Fitting a helical minibinder to an acidic site with a hydrophobic patch

A surface that mixes exposed hydrophobic side chains with carboxylates poses two problems at once. A binder must cover the nonpolar groups closely, yet give any charge it shields from water a polar partner. The target here, a DUF952 domain-containing protein from Microbacteriaceae, presented such a surface to an 88-residue minibinder. All structures and outcomes described here were computed, and none was measured.

Target sequence: MHRAFHVAIADDWEMSLGLGEYEAATRGLAYEPGGFIRATTRDGVQGVLDSKYQDLMLPLILVCIDTDALAASGVPVDHEAGSTTVRIDGPLPSGDPEVIRELIPLHRSQQGWLAPARLDE

Starting binder sequence: MLTFEKFRKVIKEEFKEVDFDEEVLEEGLEKMRQKLKNYEHLSPKERRKAYRRALYRFLWKVYFYYRRQGGDPRVLREVYEKILRRLF

Modelled complex:
Amino acid sequence: MHRAFHVAIADDWEMSLGLGEYEAATRGLAYEPGGFIRATTRDGVQGVLDSKYQDLMLPLILVCIDTDALAASGVPVDHEAGSTTVRIDGPLPSGDPEVIRELIPLHRSQQGWLAPARLDE
Amino acid sequence: MLTFEKFRKVIKEEFKEVDFDEEVLEEGLEKMRQKLKNYEHLSPKERRKAYRRALYRFLWKVYFYYRRQGGDPRVLREVYEKILRRLF
Repeated sequence: MHRAFHVAIADDWEMSLGLGEYEAATRGLAYEPGGFIRATTRDGVQGVLDSKYQDLMLPLILVCIDTDALAASGVPVDHEAGSTTVRIDGPLPSGDPEVIRELIPLHRSQQGWLAPARLDE
Repeated sequence: MLTFEKFRKVIKEEFKEVDFDEEVLEEGLEKMRQKLKNYEHLSPKERRKAYRRALYRFLWKVYFYYRRQGGDPRVLREVYEKILRRLF
């Protein structure tokens, strides 16, 4: 089982639950065909928070994705060896617990957003 | 049966009290209308699925625009709940 982690604006994720699928890209930009939804390996989470979300004050969650299950559902996943970036070419099935394994509210300190310690597992 | 005319009617009615740029809403509706024409030849089951997906893409784009303009997401969640309840 391979896992990837997507930083989501909490309101975007909640909207997706009503719609049945999640189509927001980085910082809540719309996913467009030909682009991708950004996720990362465990080690890349802090880097994304620092580089893409450092000035965003909206509540964030970390979405833990089973990339094997996502690919099996028909959504292409691309992960270049040696990179922390995982590219997802399609919507996330936000209500599918076989694909969406965990939702973790993120905490913001005076130093910025902090990746959860439990991801070290 | 899901039709563009029904989508348009319900969406316009539920958006009457939303502070939202009407030109942007109409542009989004027109794009959806054009996309739905591509599905007229599908079986009734596949056409319904394609119509639902096109509606969801429209609702996502409108939501992203609204939030970028500083709109309160809770307002649109309530509006979208009503739209979806009326259509499905």

The binder's third helix lay across the target's hydrophobic M15 and L19 and acidic D12 and E23, while its fourth helix reached the target's D11 and M15. Binder positions 52 to 68 belonged to the third helix, and 73 to 84 to the fourth. Each trial changed the best binder so far, called the reference, and was compared with it.

Trial 1 made the changes R53→N/R57→M/R67→Y/L84→I. R67 had rested against target I9 and formed a salt bridge with target D12. R57 had grazed target E23, L84 had grazed target G18 and L19, and R53 had no steady partner. Modelled with the target, the variant was seemingly a weaker binder and was set aside. It could not be placed reliably, so its contacts offered no explanation.

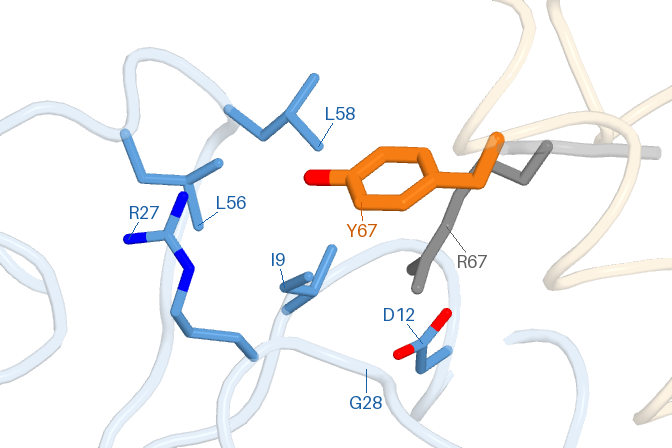
R67→Y is overlaid on the reference pose near target I9, D12 and G28, with the old side chain gray, the new one orange and target residues blue. Each close-up shows one of several predicted models, with close polar atoms joined by dashes; some don't hold up in repeat predictions, and the text doesn't count them.

Trial 2 tested R53→Y/F64→W/R77→K/Y80→D. Besides the unengaged R53, this replaced F64, which lay against target E23, A24, G28 and A30, and R77 and Y80, which both touched target M15. R77 also paired with target D11. The predicted effect on binding was detrimental, and the reference stood. No dependable pose emerged, although an aspartate would plausibly suit the target's methionine and nearby acids poorly.

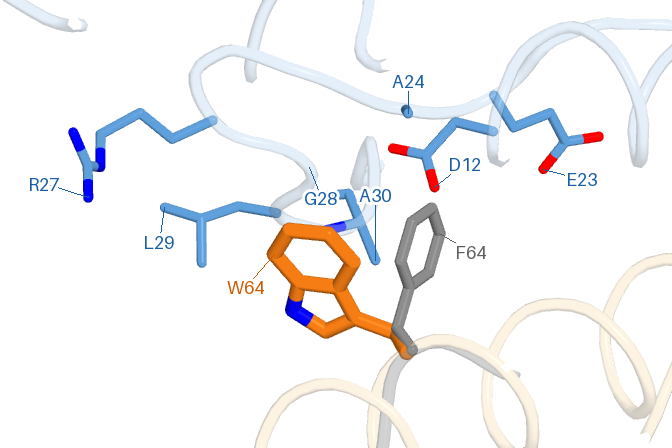
F64→W is overlaid on the reference pose beside target E23, A24, G28 and A30.

Trial 3 combined L59→Y/K61→F/F64→Y/R67→N. L59 had touched target L19, F64 the patch around target A24, and R67 target I9 and D12, while K61 had no lasting contact. The modelled interaction lost strength against the reference, which was retained. The binder's position was uncertain, and no single change could be blamed.

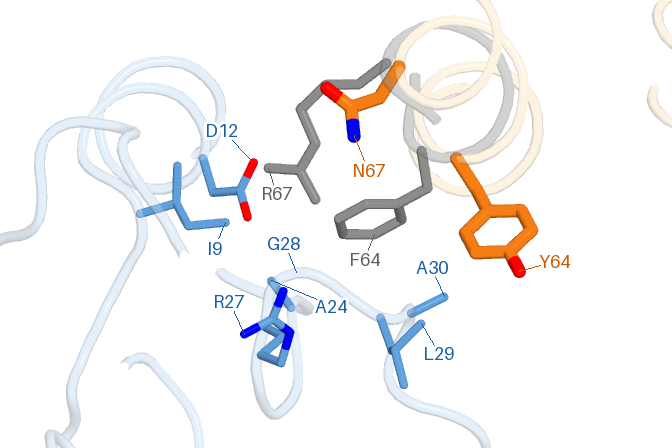
F64→Y and R67→N are overlaid on the reference pose near target I9, D12, A24 and A30.

Trial 4 introduced R53→V/W60→I/P73→R/L84→F. W60 had spread over target M15, S16, L19, Y22 and E23 and hydrogen-bonded to the backbone of target E21. P73 had met target D11, whereas R53 and L84 made little or no contact. The predicted complex was likely looser than with the reference, and the changes were dropped. There was no trustworthy pose, but a short, branched isoleucine may have covered the center of the site less well than a flat ring.

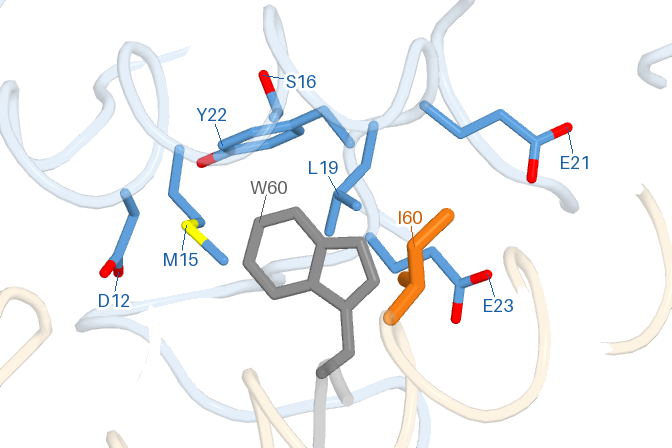
W60→I is shown among target M15, S16, L19, Y22 and E23.

Trial 5 tried Y56→F/Y63→V/F64→Y/R67→F. Y56 had leaned on target L19 and F64 on the target's A24 patch. Y63 had touched target M15 and, like R67, given target D12 a polar partner. The variant was predicted to bind less avidly than the reference and was discarded. Its placement was unresolved, though surrounding that carboxylate with nonpolar groups may have been costly.

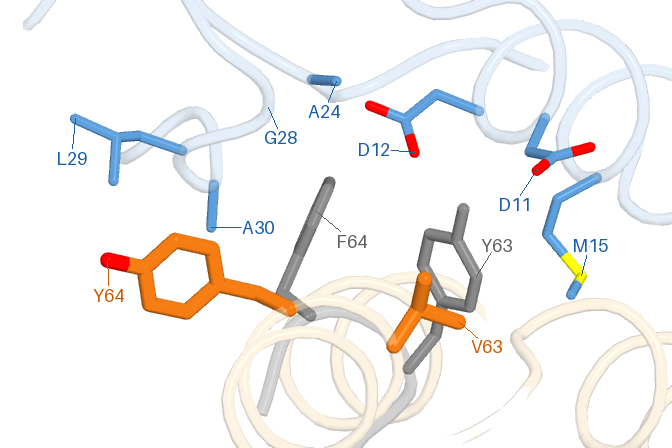
F64→Y and Y63→V are overlaid on the reference pose near target D12, M15, A24 and A30.

Trial 6 made Y56→A/R67→M, replacing the ring against target L19 and the arginine beside target I9 and D12. Modelled in the complex, this variant was seemingly a far stronger binder, and it became the reference. A56 only brushed target L19, and M67 had no steady contact. However, binder R52 gained a hydrogen bond to the backbone of target L19, and binder Y80 now lay against that leucine. Less bulk at position 56 may have let the helices settle better, although the two changes were not separated.

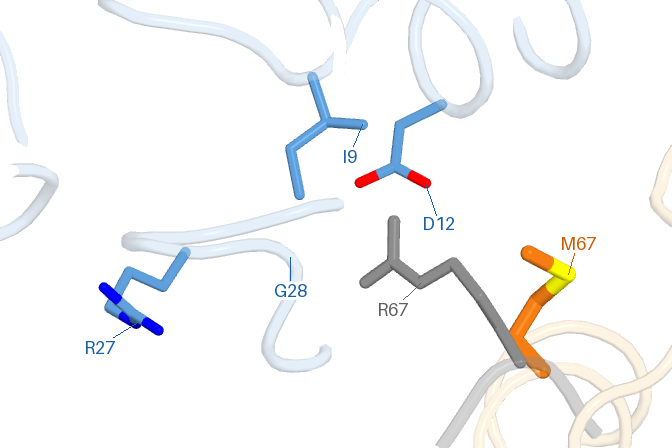
R67→M is shown near target I9, D12, R27 and G28.

Trial 7 tested L59→M/W60→N/Y63→I/R68→L. L59 had touched target L19, W60 the center of the site, and Y63 target D12 and M15, while R68 had no regular partner. The computed effect on binding was strongly detrimental, so the reference stayed. No reliable arrangement was found. Losing both rings around target M15 was a plausible cause.

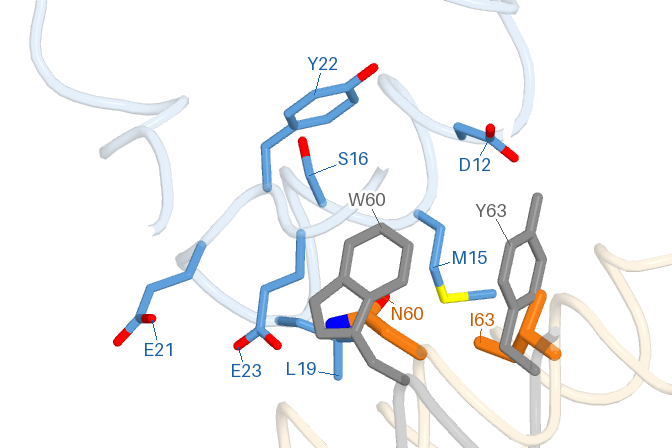
W60→N and Y63→I are overlaid on the reference pose near target D12, M15, L19 and Y22.

Trial 8 introduced R57→H/W60→F/Y63→H/M67→R. R57 had formed a salt bridge with target E23, W60 had covered the center and bonded to the target's E21 backbone, and Y63 had bonded to target D12. M67 had been unengaged. The modelled interaction gained strength over the reference, and all four changes were carried forward.

H57 hydrogen-bonded to target E23 and H63 to target D12. The restored R67 paired with that aspartate and bonded to the backbone of target G28. F60 lacked tryptophan's hydrogen bond but kept most of its packing and reached target A24. Elsewhere, binder A56 settled against target L19 as Y80 withdrew from it. The set may have improved polar pairing while preserving aromatic cover, but no member could be credited alone.

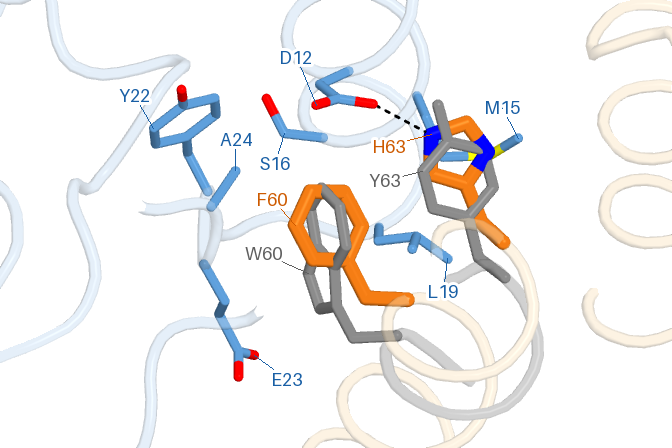
W60→F and Y63→H are shown with target D12, M15, L19, Y22 and A24.

Trial 9 combined R52→M/A56→I/L59→W/R68→H. The first three positions had surrounded target L19, with R52 bonding to its backbone, and R68 had skimmed target L29. The predicted complex was likely much looser than with the reference, which was kept. The pose was uncertain, but methionine could not supply arginine's hydrogen bond, and the enlarged side chains may have crowded target L19.

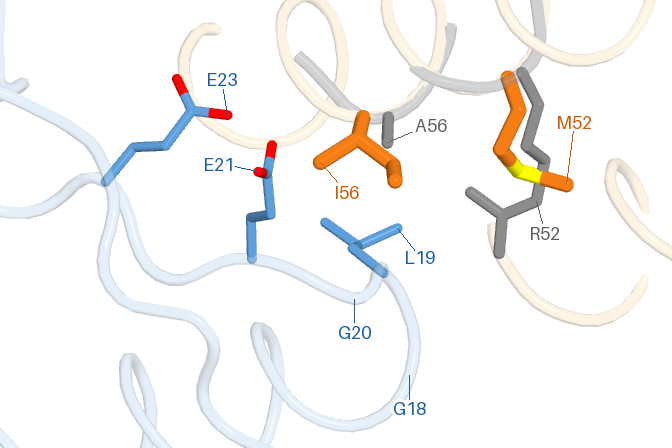
A56→I and R52→M are overlaid on the reference pose beside target G18, L19 and E21.

Trial 10 made the single change A56→Y, where alanine had sat against target L19. The variant was predicted to bind far less avidly than the reference and was rejected. Although it could not be positioned with confidence, the loss belonged to this change alone. It suggested that there was little room beside the leucine, and that Y56→A had helped in trial 6.

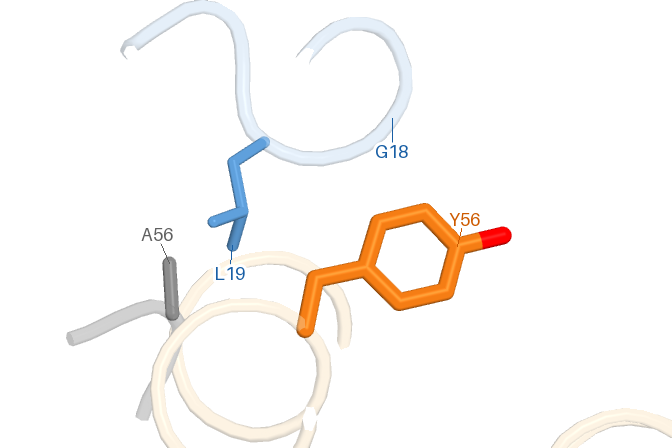
A56→Y is shown beside target G18 and L19.

Trial 11 tested F60→K/R67→T. F60 had covered the center around target M15, L19 and Y22, and R67 had engaged target D12 and G28. Modelled with the target, the variant was seemingly a much weaker binder and was not kept. No clear pose emerged. Burying lysine's charge among nonpolar groups could have been expensive, and losing arginine's contacts may have contributed.

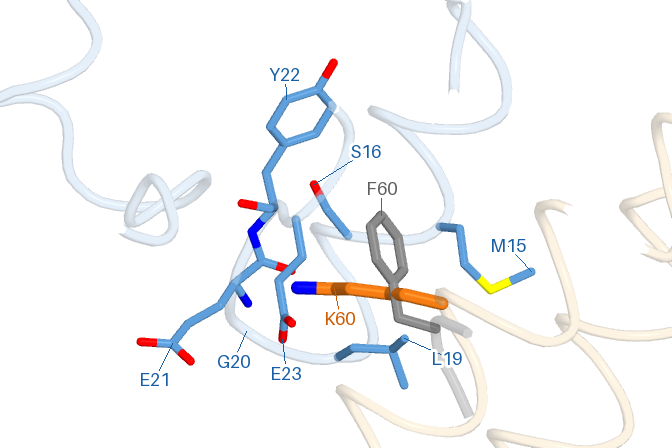
F60→K is overlaid on the reference pose among target M15, S16, L19 and Y22.

Trial 12 made F64→L, replacing the ring that lay against target E23, A24, G28 and A30. The predicted effect on binding was strongly favorable, and the variant became the reference. L64 touched target D12, A24 and A30. Binder H63 and R67 both gained packing against target D12, and R67 reached target I9, although binder K61 left target A30. The smaller leucine probably fitted the alanine patch better and allowed its neighbors to close around the aspartate.

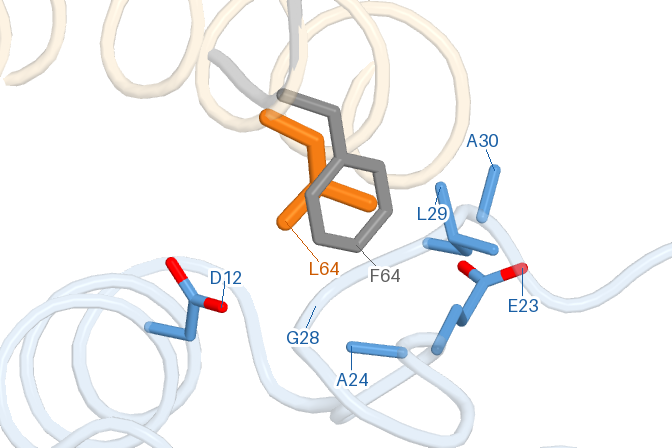
F64→L is shown with target D12, E23, A24, G28 and A30.

Trial 13 tried L64→F/Y80→A. L64 had touched target D12, A24 and A30, and Y80 had covered target M15 and L19. The modelled interaction lost much strength against the reference, which remained in place. F64 again extended to target E23 and G28, A80 touched only target M15, and binder R52 lost a hydrogen bond to the backbone of target G18. Undoing the previous change could have explained the loss, so the cost of shortening Y80 remained unknown.

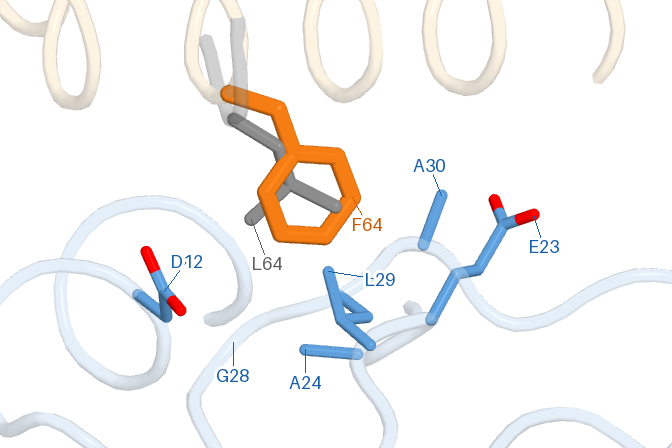
L64→F is shown with target D12, E23, A24, G28 and A30.

Trial 14 introduced H57→K, where histidine had touched and hydrogen-bonded to target E23. The predicted complex was likely no different in tightness from that of the reference, so histidine stayed. K57 formed salt bridges with target E21 and E23, and binder R68 came against target L29. The new ion pairs may have done little more than repay the cost of ordering a flexible lysine and displacing water.

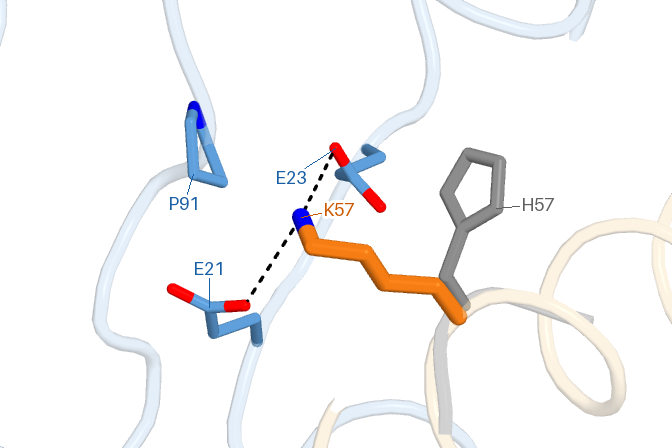
H57→K is shown near target E21, E23 and P91.

Trial 15 combined H63→T/L64→F. H63 had bonded to target D12 and touched target M15, while L64 had met target D12, A24 and A30. The variant was expected to bind far less avidly than the reference and was set aside. Its pose was unresolved. Threonine may have been too short to reach the aspartate, but the return of phenylalanine prevented a separate judgment.

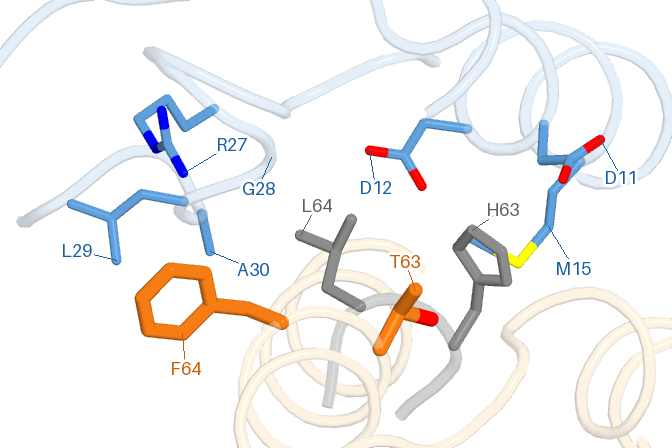
L64→F and H63→T are shown near target D12, M15, G28 and A30.

Trial 16 tested L59→E/P73→E, replacing the residues against target L19 and D11, respectively. Modelled in the complex, the variant was seemingly a far weaker binder, and the reference stood. No credible placement was found. One new carboxylate would have faced a leucine and the other an aspartate, so either mismatch could have been responsible.

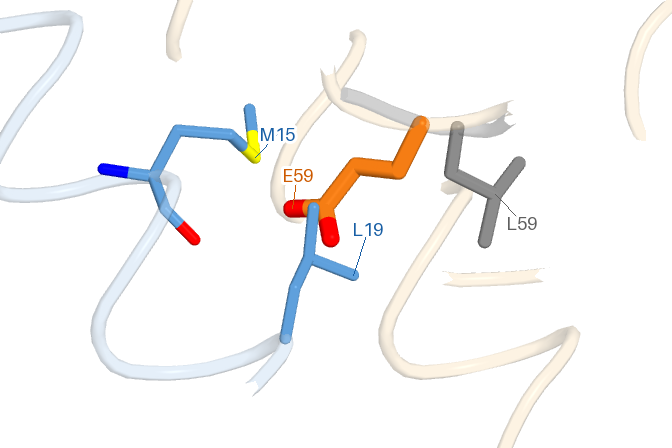
L59→E is overlaid on the reference pose beside target M15 and L19.

The best design overall came from trial 12. It carried Y56→A/R57→H/W60→F/Y63→H/F64→L, with R67 replaced and then restored along the way. Its interface was modelled with confidence, and it was predicted to bind far better than the starting design.

Final binder sequence: MLTFEKFRKVIKEEFKEVDFDEEVLEEGLEKMRQKLKNYEHLSPKERRKAYRRALAHFLFKVHLYYRRQGGDPRVLREVYEKILRRLF

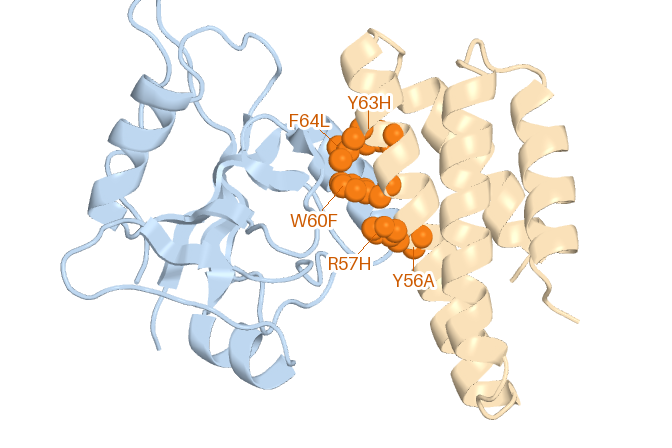
The final complex is shown with the target pale blue, the binder pale orange and the side chains that differ from the start as orange spheres.

Taken together, the predictions favored a close fit over bulk. The clearest evidence, from single changes, supported alanine over tyrosine at binder position 56, beside target L19, and leucine over phenylalanine at 64, against target A24 and A30. Between them, the preferred binder covered the hydrophobic center with L59 and an aromatic ring at 60, while Y80 added cover over target M15 and L19. Support for those three residues came only from grouped changes and modelled contacts.

Around this core, the favored design gave the target's polar groups partners: H63 and R67 for target D12, R77 for target D11, and R52 for the backbone of target G18 and L19. Binder R53 and K61 paired with target E21 and E32, and histidine or lysine served about equally at 57, opposite target E23. The predictions argued against large rings at 56 and 64 and, less directly, against losing the ring at 60 or placing acidic side chains at 59, 73 or 80.